Designing an antibody against ApaG

The target is the ApaG protein of Methylorubrum populi. Its site consists mostly of strands, with adjoining loops and a little helix, and mixes charged and nonpolar side chains.

Target sequence: MYKAETRGITVTVEPRFVEEESSPGESRYFFAYTVEIVNNGSEQVQLRSRHWRIIDGRGACQEVRGAGVVGKQPVLEPGESFSYTSGCPLTTPDGLMAGSYTMSTVGGESFEAEIPAFSLDSPHLRRVVH

The binder is an antibody Fv. Its residues are labelled HC (heavy chain) or LC (light chain), and unlabelled residues belong to ApaG. Numbering is sequential along each chain.

Starting design: VH: QVQLQESGPGLVKPSETLSLTCTVSGFSVSDHNLHWVRQAPGKGLEWLGVIDIDGDTNYNTPFTSRLTISVDTSKNQFSLKLSSVTAADTAVYYCARETFYYFGHWGQGTLVTVSS VL: EIVLTQSPDFQSVTPKEKVTITCRASQSVALSLHWYQQKPDQSPKLLIKHAGWRFSGIPSRFSGSGSGTDFTLTINSLEAEDAATYYCQQGFQLPWTFGQGTKLEIK

The two are predicted to dock like this:
């Protein structure tokens, strides 16, 4: 369980390896990650966009930017939460993800809510003995 | 053993509502994002919309005023209604199940003709 | 809306040839680009998911590559049964979109 907080916005990430979506013999490793976003602050916010940095086991870096999450731009009142699950395909059995969400307030201010850096770990890395 | 099957009238009059049902087996409609895609004769694939596991819908821009996608969990079905149809809505209509942003399972497709 | 442009629209091909079909996105779709084969009077069939991941049961002559905006589908040794229309699809951002299609015919 990985967690970060920005201005009362708590982002929690739980990654997992998805065996049934993967093909390790062909160097295909799929990871799902479930994100929970909780507004522990005092003001309404709206998630507008996402920015991901993805680093695979060889050190190759990919950046992903897009509007919303899973087709939504959730509005969170104080105390509300939103959860979603998405996926990350890699060609290595491990990797790293980090990033941010662009949030806006009722007053029109925007800020970046941190997504905690988290590792993507598969059981197939541990099965390779040299 | 995942299966999807479209059903509904093959002929619809202009200005009326096109209504289709997708009956699924091997999974619950409440556990997957479910989509409608159509293909006019001799043309390419056109994404119509989705209903997600939270029951929220998203429709392609040209259809936002005419399209309704809904689910009936008791019958393990989801449906499409397209109002005010014209000849331009003549197409084969497909239901499809999403897995991580792609369509691994499709229905057989059903032709709907809009004609007087 | 993200527009996917395929090239070529049509190609007449000889068996055993290598065939390359391209798909260009109007903005980055990361790896969320998928390929389908459709034969006459049939539903689309998934070939490649996540840009380059061959779907279960798909022959090894099919491969995909690319990321971001530029993607390719390759058929390394064309067989007669591969005559079909091929579509790319992005699942990065709603509304989801398909390319206009590439029709392959046997010479």
């Amino acid at each position: 369980m990985y967690k970060a907080e920005t201005r009362g916005i708590t982002v929690t990430v739980e990654p997992r390896f998805v065996e049934e979506e993967s093909s390790p013999g062909e160097s295909r490793y799929f990871f799902a990650y479930t994100v929970e976003i909780v507004n522990n602050g005092s003001e309404q916010v709206q998630l507008r966009s996402r920015h991901w940095r993805i680093i695979d086991g060889r050190g190759a870096c990919q950046e992903v930017r897009g509007a919303g999450v899973v087709g939504k731009q959730p509005v969170l009142e104080p105390g509300e939460s939103f959860s979603y699950t998405s996926g990350c395909p890699l060609t290595t059995p491990d990797g790293l993800m980090a990033g941010s969400y662009t949030m806006s307030t009722v007053g029109g201010e925007s800020f970046e809510a941190e997504i905690p850096a988290f590792s993507l770990d598969s059981p197939h890395l541990r099965r390779v003995v040299h | 053993q995942v299966q999807l099957q479209e059903s509904g009238p093959g002929l619809v009059k202009p200005s009326e509502t096109l209504s289709l049902t997708c009956t699924v087996s091997g999974f619950s409609v409440s556990d997957h994002n479910l989509h409608w895609v159509r293909q006019a004769p001799g043309k390419g694939l056109e994404w119509l919309g989705v209903i997600d596991i939270d029951g929220d819908t998203n429709y392609n821009t040209p259809f936002t005023s005419r399209l309704t996608i809904s689910v009936d969990t008791s019958k393990n079905q989801f449906s499409l209604k397209l109002s005010s149809v014209t000849a331009a809505d003549t197409a084969v209509y497909y239901c499809a199940r999403e897995t991580f942003y792609y369509f691994g399972h499709w229905g057989q497709g059903t032709l709907v003709t809009v004609s007087s | 809306e993200i527009v996917l442009t395929q090239s070529p629209d049509f190609q007449s091909v000889t068996p055993k040839e290598k065939v390359t079909i391209t798909c260009r996105a109007s903005q980055s779709v990361a790896l969320s680009l998928h390929w389908y084969q459709q034969k006459p009077d049939q539903s689309p069939k998934l070939l490649i998911k996540h840009a380059g991941w061959r779907f279960s049961g798909i022959p090894s002559r099919f491969s995909g590559s690319g990321s971001g905006t530029d993607f390719t589908l390759t058929i390394n040794s064309l067989e007669a049964e591969d005559a079909a229309t091929y579509y790319c699809q992005q699942g990065f951002q709603l509304p989801w979109t398909f390319g206009q299609g590439t029709k392959l015919e046997i010479k």

All structures and binding outcomes here are computed predictions, not measurements. Each design is made from, and compared with, the best so far, called the baseline.

Q: LC Phe55 has no stable target contact, and LC Gln93 grazes Ala67. Is predicted binding impaired by mutating LC phenylalanine 55 to histidine and LC glutamine 93 to aspartate?

A: Not at all; it's predicted to be enhanced, and this becomes the baseline. LC His55 remains unengaged, while LC Asp93 forms a salt bridge with Arg50. That charge pairing may explain the gain, though neither mutation is tested alone.

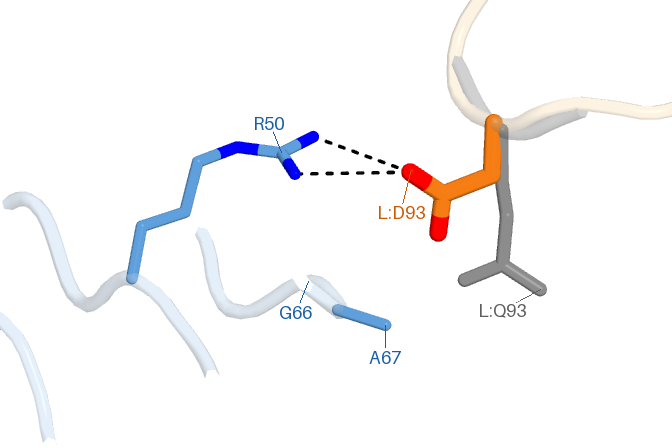
LC glutamine 93 to aspartate near Arg50 and Ala67, with the old side chain gray, the new one orange and target residues blue. In every panel, a dashed line is a polar contact in that particular model; the description keeps to bonds found in a majority of the models.

Q: HC Phe100 rests against Glu21, Phe30 and Ala32, HC Tyr102 hydrogen-bonds to Glu21, and LC Trp53 covers Arg28, Tyr29, Phe30 and Pro89. Would weaker binding be expected from HC phenylalanine 100 to tyrosine, HC tyrosine 102 to arginine and LC tryptophan 53 to phenylalanine?

A: No; better binding is expected, and all three join the baseline. HC Tyr100 and LC Phe53 keep their predecessors' contacts, while HC Arg102 makes a salt bridge with Glu21. Adding charge attraction while preserving aromatic packing plausibly helps.

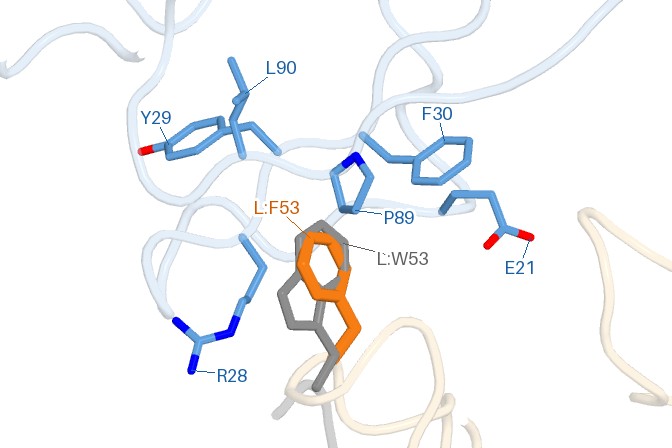
LC tryptophan 53 to phenylalanine, with Arg28, Tyr29, Phe30 and Pro89.

Q: LC Phe53 covers that same patch, and LC Leu94 brushes Gly71. Are LC phenylalanine 53 to leucine and LC leucine 94 to glutamate predicted to strengthen binding?

A: No, predicted binding is far weaker. LC Glu94 meets Gly71, but LC Leu53 leaves the patch for Ser23, and salt bridges to Glu21 and Lys72 are lost elsewhere. Leucine may be a poor substitute for a flat ring.

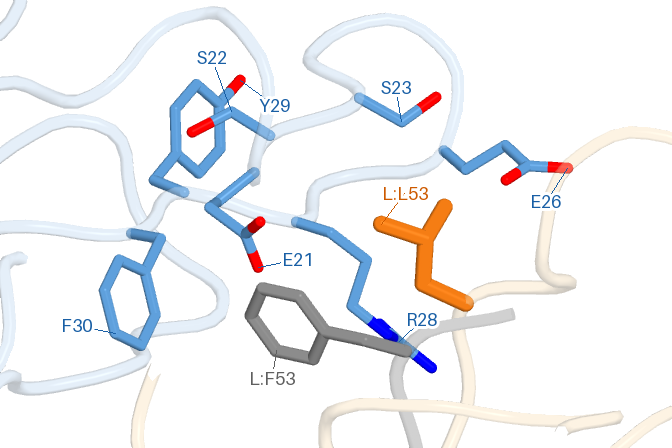
LC phenylalanine 53 to leucine, with Ser23, Arg28, Tyr29 and Phe30.

Q: Beside LC Phe53 on its patch, LC Arg54 pairs with Glu26, while LC Phe92 lies against Val64 and Gly66. Do LC phenylalanine 53 to aspartate, LC arginine 54 to tyrosine and LC phenylalanine 92 to asparagine give a tighter or a looser predicted binder?

A: Much looser, as modelled. LC Asp53 touches only Arg28. LC Tyr54 hydrogen-bonds to Glu26, and LC Asn92 to Arg50 and the Arg65 backbone. These bonds apparently cannot offset the lost packing and salt bridge.

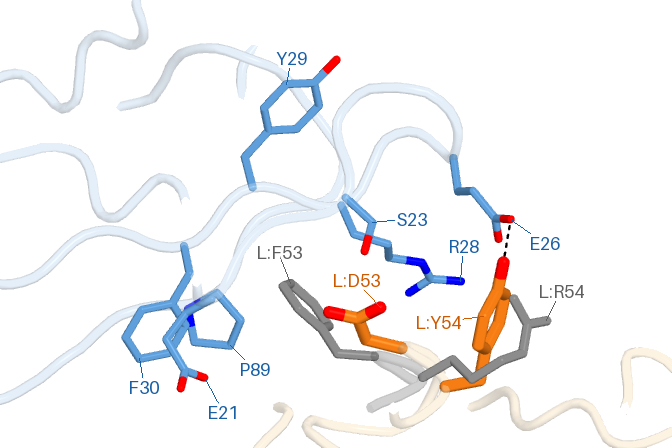
LC phenylalanine 53 to aspartate and LC arginine 54 to tyrosine, with Glu26, Arg28 and Phe30.

Q: LC Lys49 pairs with Glu21, LC His50 hydrogen-bonds to Glu21 and touches Phe30 and Pro89, and the LC Gly52 backbone hydrogen-bonds to Arg28. Is modelled binding impaired by LC lysine 49 to tyrosine, LC histidine 50 to lysine and LC glycine 52 to tryptophan?

A: Yes, modelled binding is severely impaired. No reliable binding arrangement emerges, so the new contacts are unknown. Replacing tiny glycine with tryptophan could crowd or distort this loop.

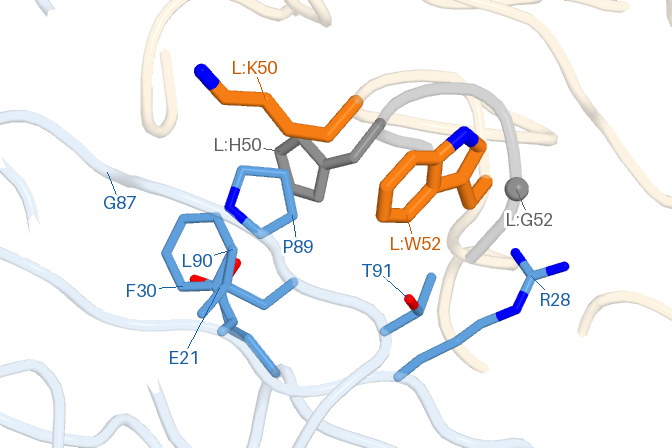
LC glycine 52 to tryptophan and LC histidine 50 to lysine, with Glu21, Arg28 and Phe30.

Q: LC Ala30 touches Val64, while LC His50 and LC Gly52 hold Glu21 and Arg28. Would weaker binding be expected from LC alanine 30 to histidine, LC histidine 50 to lysine and LC glycine 52 to tyrosine?

A: Yes, far weaker binding is expected, and again the antibody cannot be placed with confidence. This design and the previous one share LC Lys50 and a bulky LC residue 52, so either feature may be responsible.

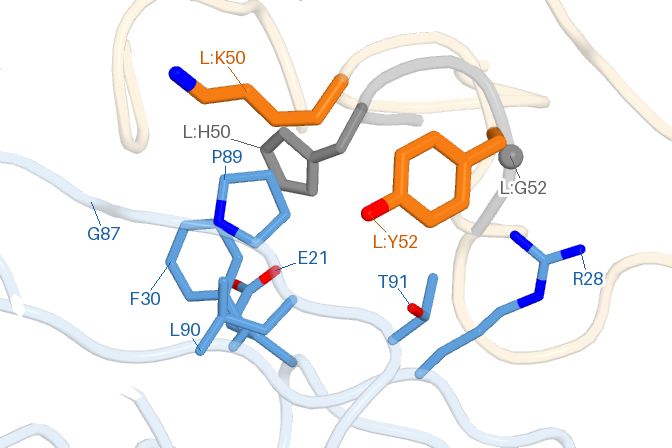
LC histidine 50 to lysine and LC glycine 52 to tyrosine, with Glu21, Arg28 and Pro89.

Q: HC Tyr100 contacts Glu21, Phe30 and Ala32, HC Tyr101 hydrogen-bonds to Ser86, and LC Ser32 has no lasting target partner. Are HC tyrosine 100 to phenylalanine, HC tyrosine 101 to histidine and LC serine 32 to asparagine predicted to strengthen binding?

A: No, predicted binding is slightly weaker. HC Phe100 adds Ser86 and Gly87, LC Asn32 stays unengaged, and LC Asp93 regains an Arg50 bridge missing from the baseline. HC His101 only skims Ser86, so the lost hydrogen bond may outweigh these gains.

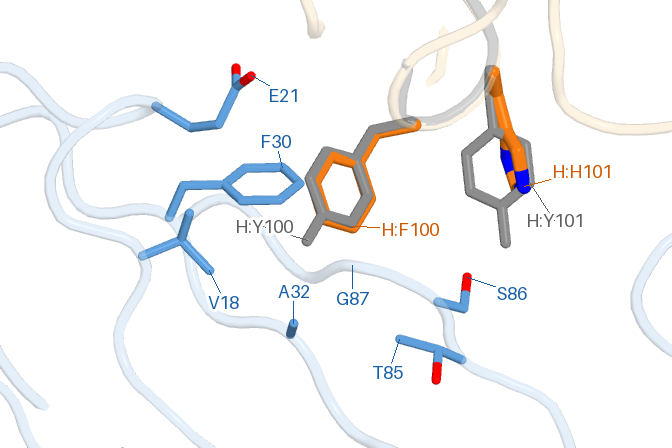
HC tyrosine 100 to phenylalanine and HC tyrosine 101 to histidine, with Phe30, Ser86 and Gly87.

Q: HC Thr99 grazes Glu21, to which LC His50 hydrogen-bonds. Do HC threonine 99 to arginine and LC histidine 50 to leucine give a tighter or a looser predicted binder?

A: A much looser one is predicted, although HC Arg99 bridges to Glu20 and Glu21. LC Leu50 keeps the packing against Phe30 and Pro89 but lacks the hydrogen bond, and HC Tyr100 loses Glu21 too. The arrangement around Glu21 may matter more than added positive charge.

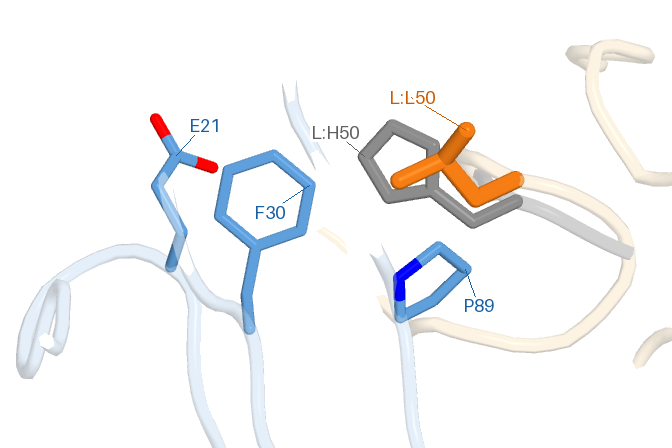
LC histidine 50 to leucine, with Glu21, Phe30 and Pro89.

Q: HC Asp52 pairs with Lys72, and LC Phe53 covers the Phe30 patch. Is computed binding impaired by HC aspartate 52 to glutamate and LC phenylalanine 53 to aspartate?

A: Yes, computed binding is greatly impaired. HC Glu52 preserves the salt bridge, but LC Asp53 retains only Arg28, and LC Lys49 loses its bridge to Glu21. Trading a broad ring for a small acid is the likelier cause.

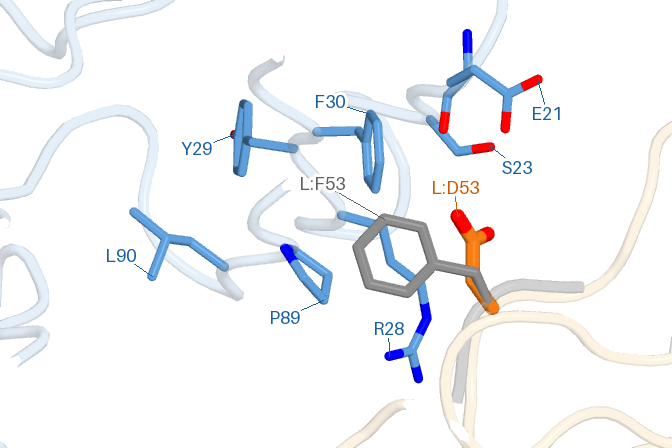
LC phenylalanine 53 to aspartate, with Arg28, Tyr29, Phe30 and Pro89.

Q: LC Leu31 touches Pro89, part of the patch under LC Phe53. Are LC leucine 31 to phenylalanine and LC phenylalanine 53 to methionine predicted to strengthen binding?

A: No, far weaker binding is predicted. LC Phe31 keeps Pro89 and adds Gln62, whereas LC Met53 reaches only Arg28. This suggests that the patch needs a ring's shape as well as hydrophobicity.

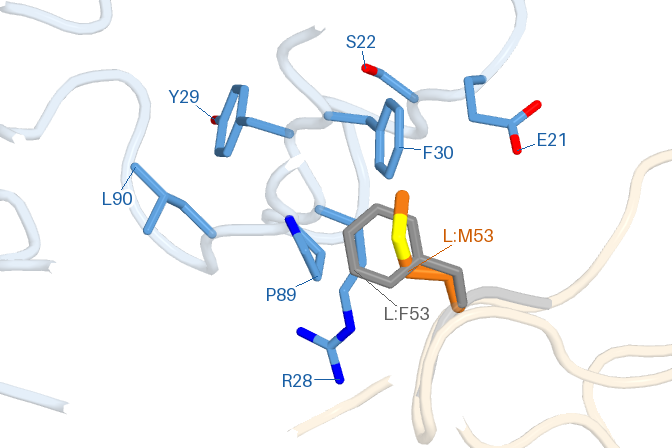
LC phenylalanine 53 to methionine, with Arg28, Tyr29, Phe30 and Pro89.

Q: HC Asp52 bridges to Lys72, LC Leu31 meets Pro89, and LC Phe53 spans its patch. Would weaker binding be expected from HC aspartate 52 to tryptophan, LC leucine 31 to asparagine and LC phenylalanine 53 to aspartate?

A: Yes, much weaker binding is expected. HC Trp52 lies against Val70 and Lys72, LC Asn31 keeps Pro89, and LC Asp53 bridges to Arg28, which loses its bond to LC Gly52. Even a salt bridge seems unable to replace the ring.

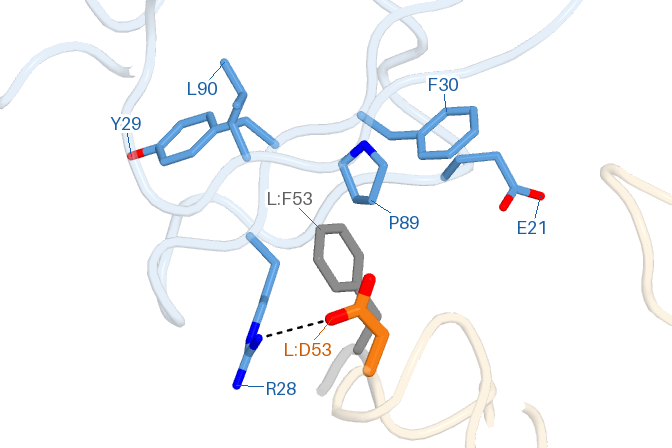
LC phenylalanine 53 to aspartate, with Glu21, Arg28 and Phe30.

Q: LC Lys49 pairs with Glu21, and the LC Gly52 backbone holds Arg28. Do LC lysine 49 to aspartate and LC glycine 52 to glutamine give a tighter or a looser predicted binder?

A: Far looser, as computed. LC Asp49 bridges to Arg28 but sits near the likewise negative Glu21, LC Gln52 merely brushes Thr91, and LC Phe53 loses Tyr29 and Phe30. Repulsion and added bulk may both displace the loop.

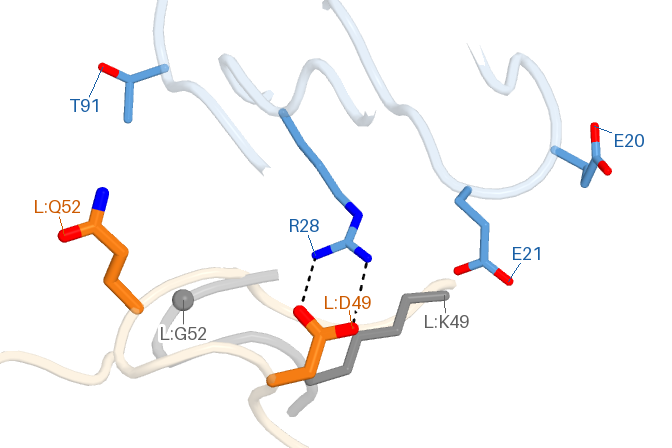
LC lysine 49 to aspartate and LC glycine 52 to glutamine, with Glu21, Arg28 and Thr91.

Q: HC Asn33 has no stable target contact, HC Asp52 pairs with Lys72, and LC Phe92 rests on Val64 and Gly66. Is predicted binding impaired by HC asparagine 33 to glutamate, HC aspartate 52 to glutamine and LC phenylalanine 92 to asparagine?

A: No; it's predicted to be slightly enhanced, and all three enter the baseline. HC Glu33 stays unengaged. HC Gln52 hydrogen-bonds to Lys72 and the Val70 backbone, and LC Asn92 to Arg50 and the Arg65 backbone. Amides both donate and accept hydrogen bonds, which may suit these exposed backbone groups.

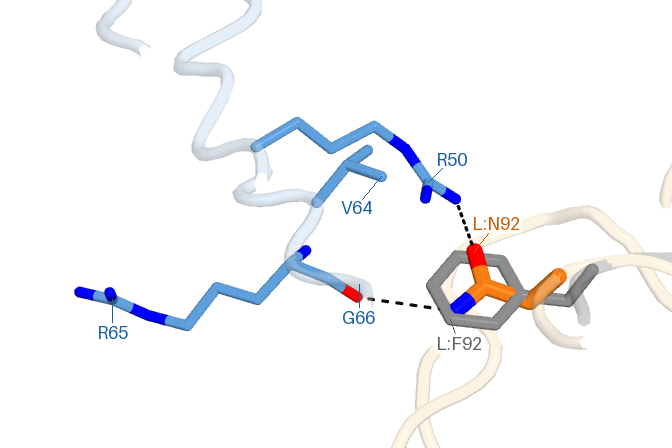
LC phenylalanine 92 to asparagine, with Arg50, Val64, Arg65 and Gly66.

Q: HC Tyr100 now contacts Glu21, Phe30, Ser86 and Gly87, HC Tyr101 bonds to Ser86, and HC Arg102 pairs with Glu21. Would weaker binding be expected from HC tyrosine 100 to phenylalanine, HC tyrosine 101 to histidine and HC arginine 102 to tyrosine?

A: Yes, weaker binding is expected. HC Phe100 adds Ala32, HC Tyr102 trades the salt bridge for a hydrogen bond and packing, and HC His101 hardly reaches Ser86. Losing the Ser86 bond is again a plausible cost.

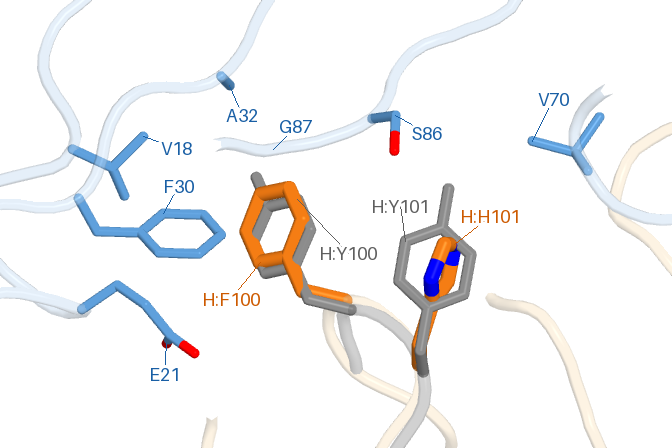
HC tyrosine 100 to phenylalanine and HC tyrosine 101 to histidine, with Glu21, Ala32 and Ser86.

Q: HC Arg102 bridges to Glu21, and LC Leu31 contacts Gln62 and Pro89. Are HC arginine 102 to tyrosine and LC leucine 31 to threonine predicted to strengthen binding?

A: No, predicted binding is comparable, and the baseline stays. HC Tyr102 hydrogen-bonds to Glu21, LC Thr31 only grazes Gln62 and Pro89, and LC Asp93 regains its Arg50 bridge. The arginine at HC 102 therefore seems replaceable.

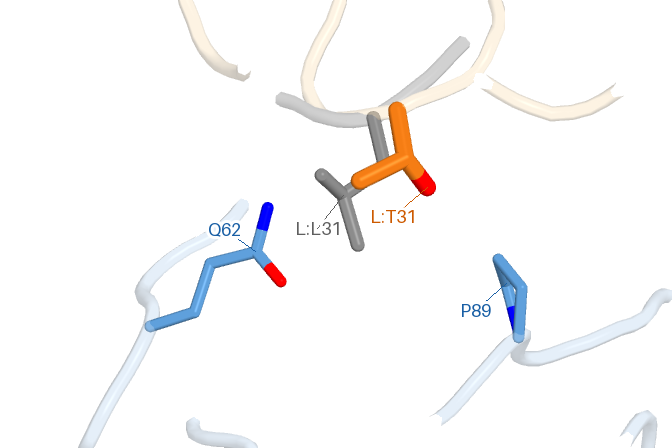
LC leucine 31 to threonine, with Gln62 and Pro89.

Q: HC Tyr101 bonds to Ser86, LC Leu31 meets Gln62 and Pro89, and LC Asp93 skims Arg50, Gly66 and Ala67. Do HC tyrosine 101 to leucine, LC leucine 31 to asparagine and LC aspartate 93 to glutamine give a tighter or a looser predicted binder?

A: Slightly looser, as modelled. LC Asn31 hydrogen-bonds to Gln62, and LC Gln93 to the Ala67 backbone. These may partly compensate for HC Leu101, whose side chain cannot bond to Ser86.

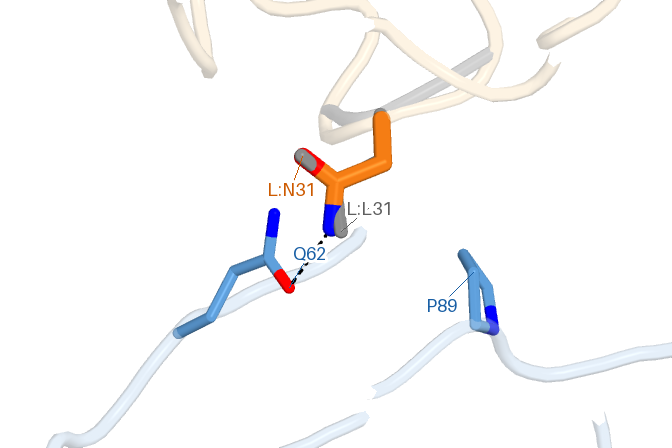
LC leucine 31 to asparagine, with Gln62 and Pro89.

The best design is the standing baseline, carrying HC Glu33, Gln52, Tyr100 and Arg102, and LC Phe53, His55, Asn92 and Asp93. It is predicted to bind far better than the start, with a confidently modelled interface.

Final design: VH: QVQLQESGPGLVKPSETLSLTCTVSGFSVSDHELHWVRQAPGKGLEWLGVIQIDGDTNYNTPFTSRLTISVDTSKNQFSLKLSSVTAADTAVYYCARETYYRFGHWGQGTLVTVSS VL: EIVLTQSPDFQSVTPKEKVTITCRASQSVALSLHWYQQKPDQSPKLLIKHAGFRHSGIPSRFSGSGSGTDFTLTINSLEAEDAATYYCQQGNDLPWTFGQGTKLEIK

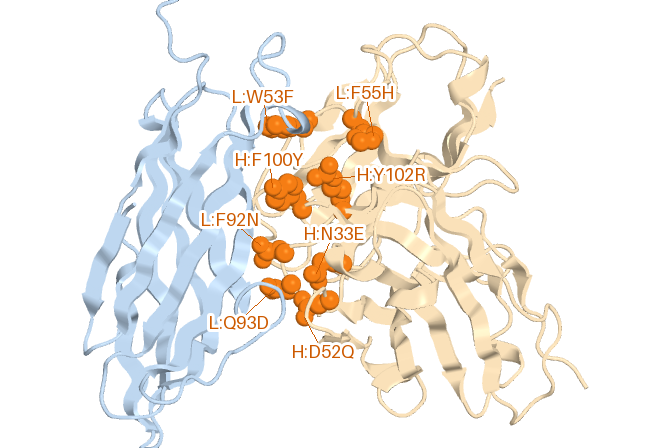
The final complex, with ApaG pale blue, the antibody pale orange and side chains that differ from the start as orange spheres.

The predictions most consistently favor an aromatic ring at LC 53, covering Arg28, Tyr29, Phe30 and Pro89. Nearby they favor positive LC Lys49 facing Glu21, LC His50 against Phe30 and Pro89, and tiny LC Gly52 beside Arg28. They also favor an aromatic HC 100, HC Tyr101 bonding to Ser86, and arginine or tyrosine at HC 102 for Glu21.

Amides at HC 52 and LC 92 have more modest support, and the LC Asp93 salt bridge comes and goes. HC Asp54 and HC Asp56 pair with Lys72 but are never varied. Because mutations come in groups, each preference is an inference. On that basis, the predictions advise against leucine, methionine or aspartate at LC 53, bulk at LC 52, an acid at LC 49, and replacing LC His50.